The target is ribonuclease P protein component 1 from Archaea, or possibly one domain of it: MKKRDILKYEFIGIKVEVVDAKNKANIGIEGKVVDETKNTFVIETEKGKKRVIKQNAVFEFRFGKQRVRIDGKLLVGRPEERLKREIKNG

The starting design is a 77-residue minibinder: GLSVEEQERRVRDAVQAIFHKEHMRYLKGIKATLKRLNLSVRKFKRLIKKYKSKKVRKLIRKYMKRFIRWYNALLAQ

Structure prediction before any mutation:
């Protein structure tokens, strides 16, 4: 799975963990993505819903048995806008 | 009966399954089609009919709108 293909993905329902963050309290937040805005993911955890700013965190997404770490700066934008993003070196 | 919170959780699971199917097809390089969009919209509409709560139905419609926007962007490629 190529990282640039994942940048175009709709993440609703995908398992995720925050593996690094500017706000250290956000590290370890894990669950399913239940909402997404231009700049945030809302993650449903055992303790409730957590809103995490994309550009301030590194996310690990789980696609079946595969785990992919992506810098949230690369995920800024709505999914349909990310699909239209000019293709570059990745 | 189920609480609204439990209904919303079940809705999110059902919606994730719809998105996941089309996400996997996209990742495999299978071309998006209007036929697949219509099949998915029917799944959302059946899901709406399953719940009576206005809050839950609004949530399903929100997810359906997101799916349609995303899928239309795939069709435009």
């Amino acid at each position: 799975m190529k990282k640039r293909d994942i940048l175009k993905y709709e993440f609703i329902g995908i398992k995720v963990e925050v593996v690094d963050a500017k706000n250290k309290a956000n590290i370890g937040i894990e669950g399913k993505v239940v909402d997404e805005t231009k700049n945030t993911f809302v993650i449903e955890t055992e303790k409730g819903k957590k809103r995490v700013i994309k550009q301030n965190a590194v996310f690990e997404f789980r696609f079946g048995k595969q785990r992919v770490r992506i810098d949230g700066k690369l995920l800024v934008g709505r999914p349909e806008e990310r699909l239209k993003r000019e293709i570059k070196n990745g | 009966g189920l609480s609204v919170e439990e209904q919303e959780r079940r809705v999110r699971d059902a919606v994730q399954a719809i998105f996941h199917k089309e996400h996997m097809r996209y990742l495999k390089g299978i071309k998006a089609t209007l036929k697949r969009l219509n099949l998915s919209v029917r799944k959302f509409k059946r899901l709406i009919k399953k719940y009576k709560s206005k809050k839950v139905r609004k949530l399903i419609r929100k997810y359906m709108k997101r799916f349609i926007r995303w899928y239309n962007a795939l069709l435009a490629q």

The site combines target strands (G13, I14, K32, V34, D35, E36, E44, K49), loops (M1, Y9, E10, I12) and helices (D5, K8, P79, E80, L83, K84), and the binder meets it with helices 1 and 3. Every structure and outcome here is a model's prediction, and none is a laboratory measurement. Each design is compared with the baseline, the leading design at that point, which begins as the starting sequence.

## Serine at 16

What does Q16→S do in binder helix 1? Predicted affinity stays about the same. Glutamine rests against target G13, and serine keeps that contact while adding a hydrogen bond to the backbone of target I12. The new bond may simply offset the smaller side chain's reduced surface. The baseline keeps Q16.

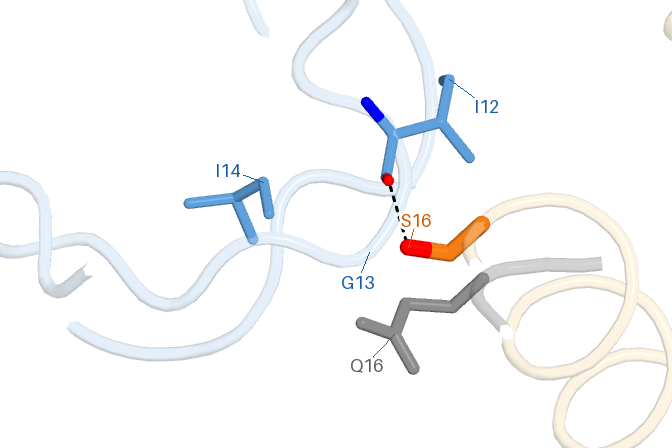
Q16→S is shown near target I12, G13 and I14, with the old side chain gray, the new one orange and target residues blue. These views use one predicted model apiece and draw its polar contacts as dashes; the text follows the consensus of the predictions, so the two can differ.

## Methionine at 70

How does the binder fare with W70→M in helix 3? It is predicted to bind worse. Tryptophan lies against target E10 and P79, whereas the methionine design cannot be placed reliably on the target. Methionine is hydrophobic too, but a flexible chain is probably a poor substitute for a broad, rigid ring here. W70 stays.

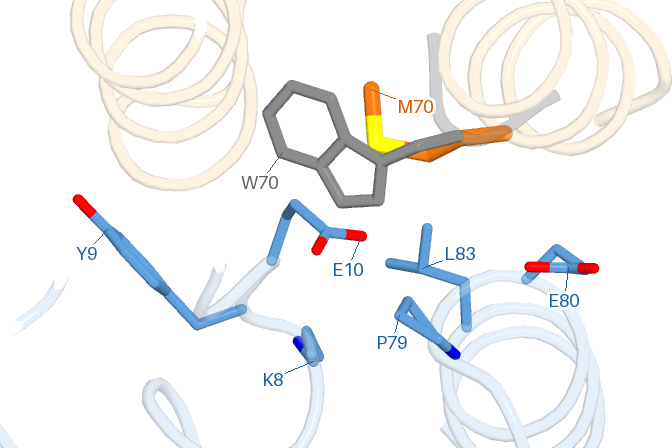
W70→M is shown with target K8, Y9, E10, P79, E80 and L83.

## Aspartate at 74

What follows from L74→D, one turn further along helix 3? The model finds this design less likely to bind. Leucine makes a hydrophobic contact with target L83, and with aspartate the binder's position becomes uncertain. A charged group is costly to shield from water beside a leucine, which may explain the loss. L74 is retained.

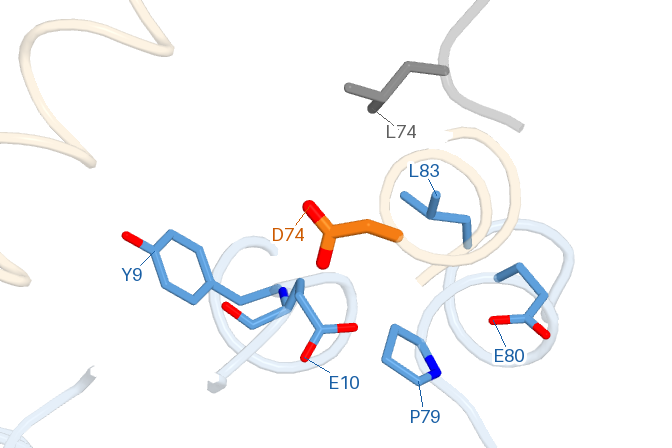
L74→D, overlaid on the earlier design's pose, is shown with target Y9, E10, P79, E80 and L83.

## Histidine at 9

Does R9→H, early in helix 1, make a difference? The design is predicted to bind about as well as the baseline. Arginine only grazes target E44, while histidine sits against it and forms a hydrogen bond. A bond at the edge of an interface competes with water and may be worth little. The change is not carried forward.

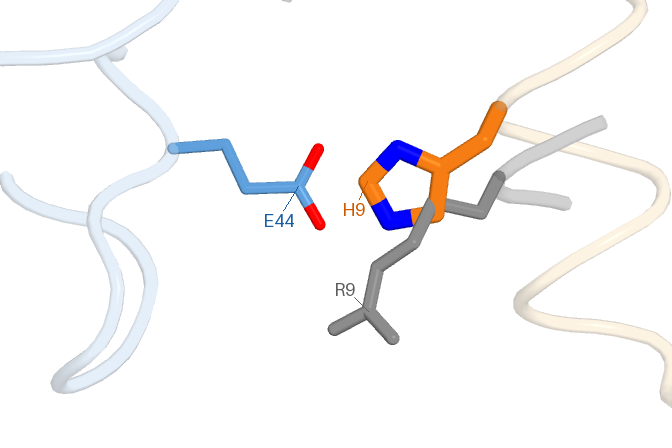
R9→H is shown beside target E44.

## Isoleucine at 73

What is the effect of A73→I in helix 3? Predicted affinity hardly moves. Alanine touches target E80 and L83, and isoleucine extends that reach to K84. Elsewhere, binder R12 gains contact with target I12 but loses its salt bridge to E44, so gains and losses may cancel. The baseline keeps alanine.

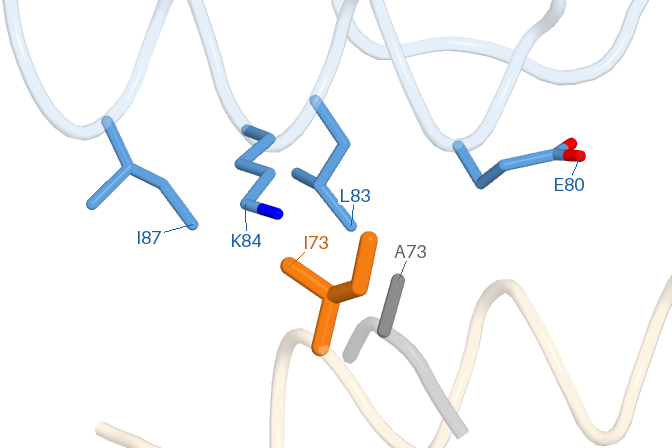
A73→I is shown with target E80, L83, K84 and I87.

## Glutamate at 62

How does the model respond to K62→E in helix 3? Predicted affinity decreases. Lysine forms a salt bridge with target D35, and the glutamate design has no dependable placement. Losing that attraction is a likely cause, and setting one acid beside another may add repulsion. K62 remains.

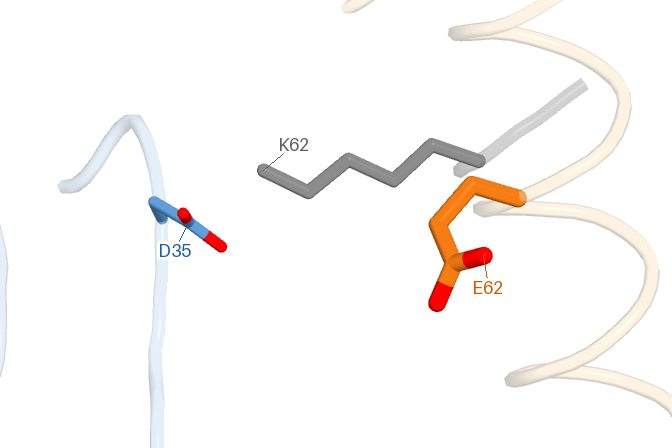
K62→E is shown beside target D35.

## Threonine at 9

What happens with R9→T in helix 1? The expected affinity is essentially unchanged. Arginine's faint touch on target E44 gives way to no lasting target contact at all. Since arginine, histidine and threonine fare alike, this position appears to contribute little. The baseline keeps R9.

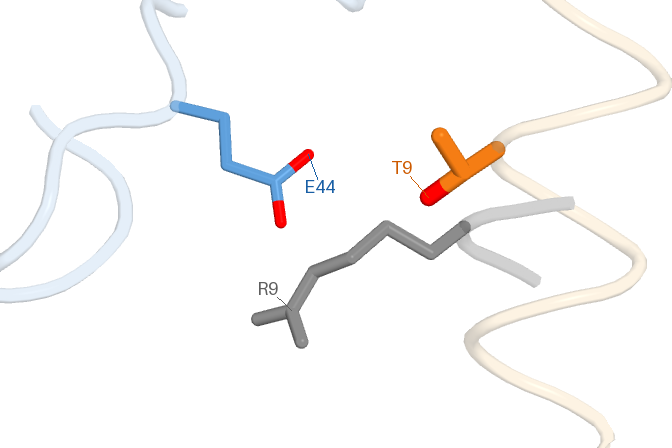
R9→T is shown with target E44.

## Asparagine at 66

Where does R66→N, in helix 3, leave the design? By the model, it is about as likely to bind as before. Arginine forms a salt bridge with target D35 and a hydrogen bond to the E36 backbone, but it also sits near the positive R78. Asparagine gives up both bonds and instead hydrogen-bonds to R78. Trading a repulsion for a bond plausibly makes up for what is lost. R66 stays in place.

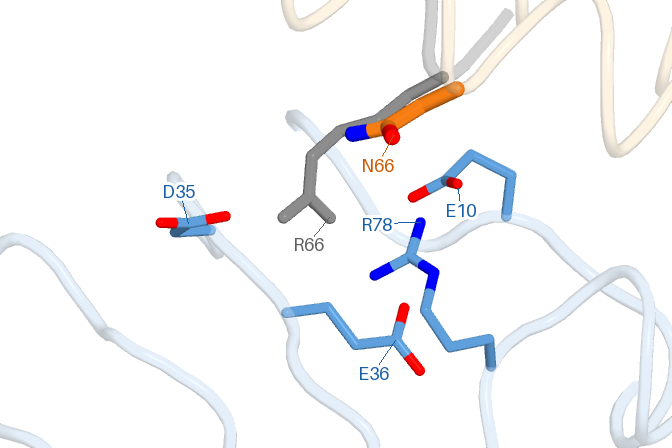
R66→N is shown with target E10, D35, E36 and R78.

## Tyrosine at 12

What comes of R12→Y in helix 1? Predicted affinity increases. Arginine lies against target V34 and forms a salt bridge with E44, but brings its positive charge close to K49. Tyrosine keeps the V34 contact and hydrogen-bonds to E44. The gain probably comes from satisfying both the hydrophobic and the acidic neighbor without repelling the lysine. This design becomes the baseline.

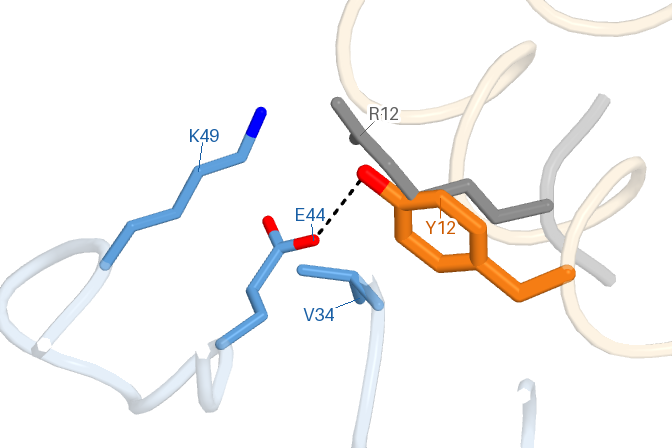
R12→Y is shown with target V34, E44 and K49.

## Tyrosine at 70

With Y12 in place, what does W70→Y do in helix 3? The modelled interface improves. In the current baseline, tryptophan touches target P79 and L83. Tyrosine holds both and also meets E10, while binder H23 gains contact with target K8. A smaller ring with a polar tip may fit this partly charged surface more comfortably. Y70 joins Y12 in the baseline.

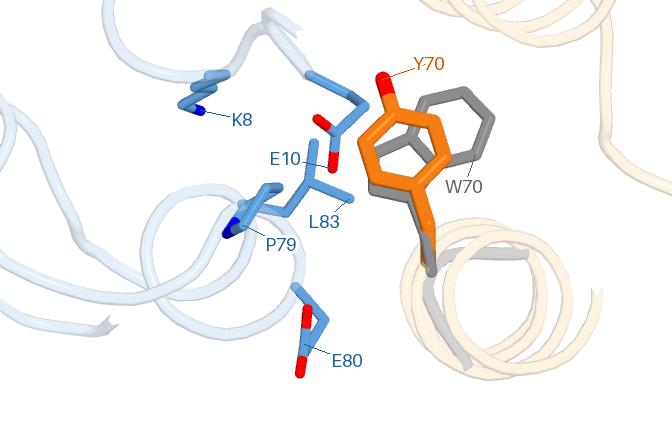
W70→Y is shown with target K8, E10, P79, E80 and L83.

## Phenylalanine at 23

How does H23→F in helix 1 turn out? It is expected to enhance affinity greatly. In this baseline, histidine hydrogen-bonds to the backbone of target D5 and leans on K8 and Y9. Phenylalanine cannot make that bond, but it nestles among M1, D5, K8 and Y9. Binder Y70 also gains a hydrogen bond to the K8 backbone.

Methionine, a tyrosine ring and the carbon stretch of a lysine all offer nonpolar surface, so covering them seems to be worth more than histidine's bond. The new bond from Y70 may contribute as well. The baseline now carries Y12, F23 and Y70.

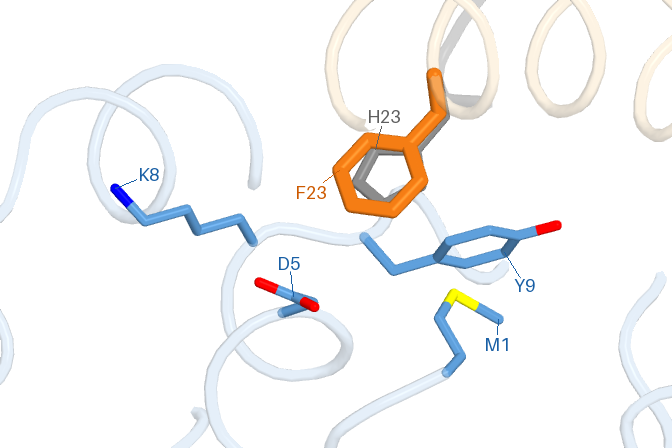
H23→F is shown with target M1, D5, K8 and Y9.

## Glutamine at 62

What does the model make of K62→Q in helix 3? The design is far less likely to bind, in its estimation. Lysine's salt bridge to target D35 is removed, and no trustworthy arrangement of the complex emerges. Glutamine is neutral, so repulsion cannot account for this result. Together with the glutamate design, it suggests that the positive charge itself matters. K62 is kept.

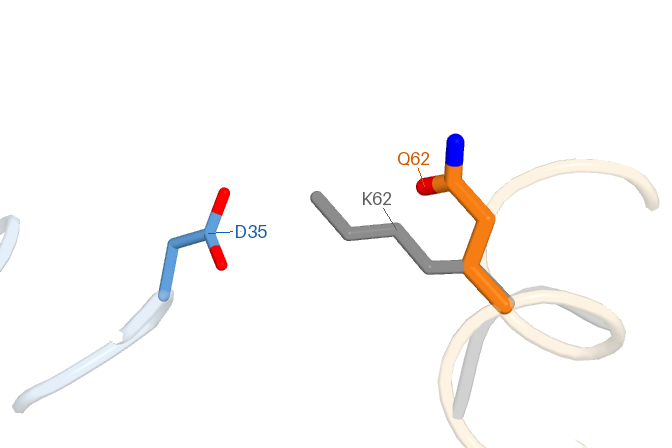
K62→Q, overlaid on the earlier design's pose, is shown with target D35.

## Tryptophan at 73

What does A73→W bring about in helix 3? The modelled interface deteriorates sharply. Alanine now sits against target E80 and K84, whereas tryptophan touches only L83. Binder Y70 loses contact with target P79, and the distant Y12 loses its hydrogen bond to E44. Isoleucine was tolerated here in the starting design, so the much larger ring may exceed the available room and shift the whole binder. A73 stays.

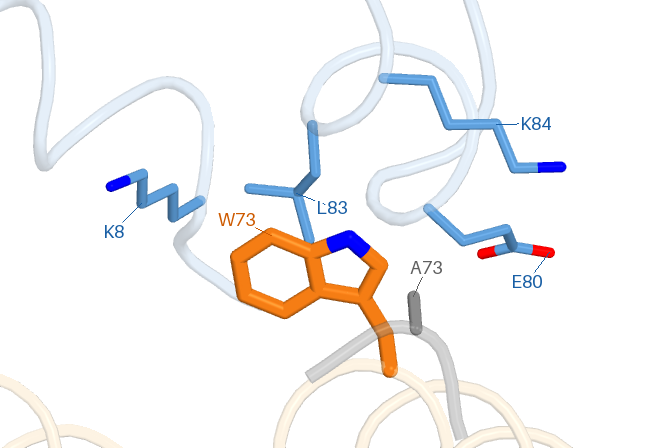
A73→W is shown with target K8, E80, L83 and K84.

## Phenylalanine at 12

How much does Y12→F in helix 1 matter? Predicted affinity decreases steeply. Phenylalanine still rests on target V34, but tyrosine's contact and hydrogen bond with E44 both disappear. A new contact between binder H20 and target Y9 does not compensate. The two side chains differ only by a hydroxyl, which points to the E44 bond as an important part of tyrosine's advantage. The baseline keeps Y12.

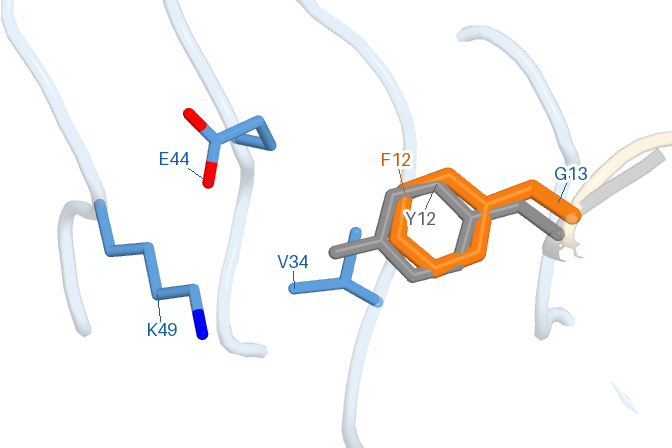
Y12→F is shown with target G13, V34, E44 and K49.

## Threonine at 19

What is the result of F19→T in the middle of helix 1? The design is predicted to bind much worse. Phenylalanine lies against target E10, and with threonine the model cannot settle on where the binder sits. That contact alone hardly explains so large an effect. Threonine covers less surface and is less suited to a helix, and either could play a part. F19 is retained.

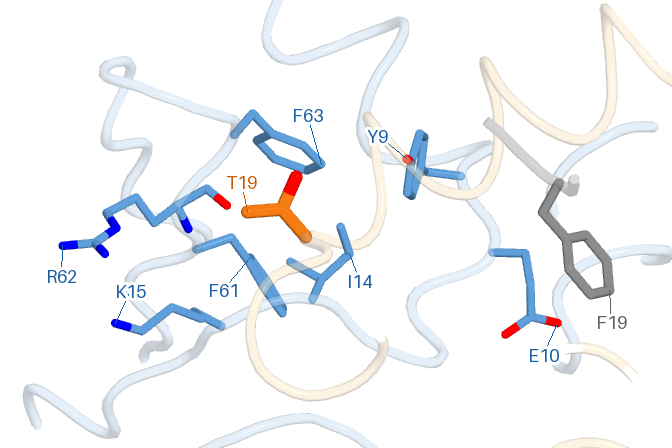
F19→T, overlaid on the earlier design's pose, is shown with target Y9, E10, I14, K15, F61, R62 and F63.

## Phenylalanine at 70

And what of Y70→F in helix 3? It is expected to reduce affinity substantially. Tyrosine hydrogen-bonds to the backbone of target K8 and touches P79 and L83. Phenylalanine keeps only the L83 contact, and binder F23 loses touch with target D5. The hydroxyl appears to anchor the ring. This fits the other variants, as tryptophan also has a ring with a hydrogen-bond donor, while methionine has neither. Y70 stays.

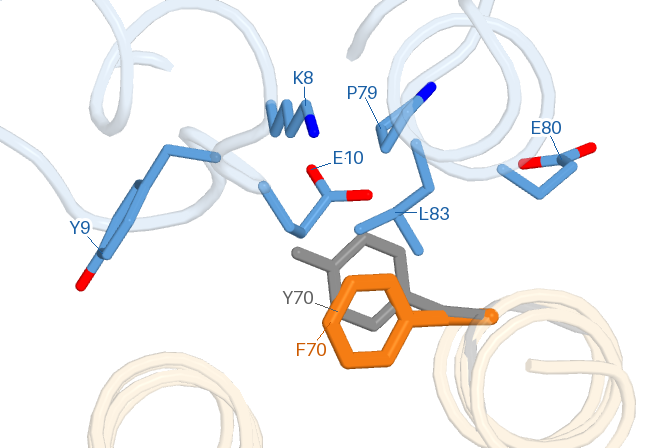
Y70→F is shown with target K8, Y9, E10, P79, E80 and L83.

## What this target wants

The best design overall carries R12→Y + H23→F + W70→Y. It is predicted to bind far better than the starting design, and its interface is modelled with confidence.

Its sequence is: GLSVEEQERRVYDAVQAIFHKEFMRYLKGIKATLKRLNLSVRKFKRLIKKYKSKKVRKLIRKYMKRFIRYYNALLAQ

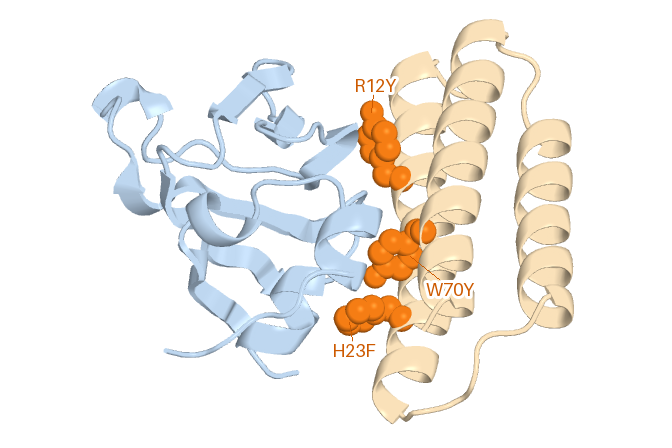
The final complex is shown with the target pale blue, the binder pale orange and the side chains that differ from the start as orange spheres.

The predictions favor aromatic side chains matched to their surroundings. Binder position 12 does best with tyrosine, whose ring covers target V34 while its hydroxyl reaches E44. Position 70 also favors tyrosine, lying on target P79 and L83 and bonding to the K8 backbone. Position 23 favors the nonpolar ring of phenylalanine among target M1, D5, K8 and Y9.

The model also favors keeping phenylalanine at 19 against target E10, a positive charge at 62 opposite D35, and hydrophobic leucine at 74 against L83. Position 73 accepts alanine or, in the starting design, isoleucine. Positions 9, 16 and 66 tolerate the polar replacements tried, though their new hydrogen bonds bring no clear predicted gain.

By these predictions, a design should avoid removing the hydroxyl at 12 or 70, replacing the ring at 19 or 70 with a non-aromatic side chain, neutralizing or reversing the charge at 62, placing an acid at 74, or crowding 73 with tryptophan.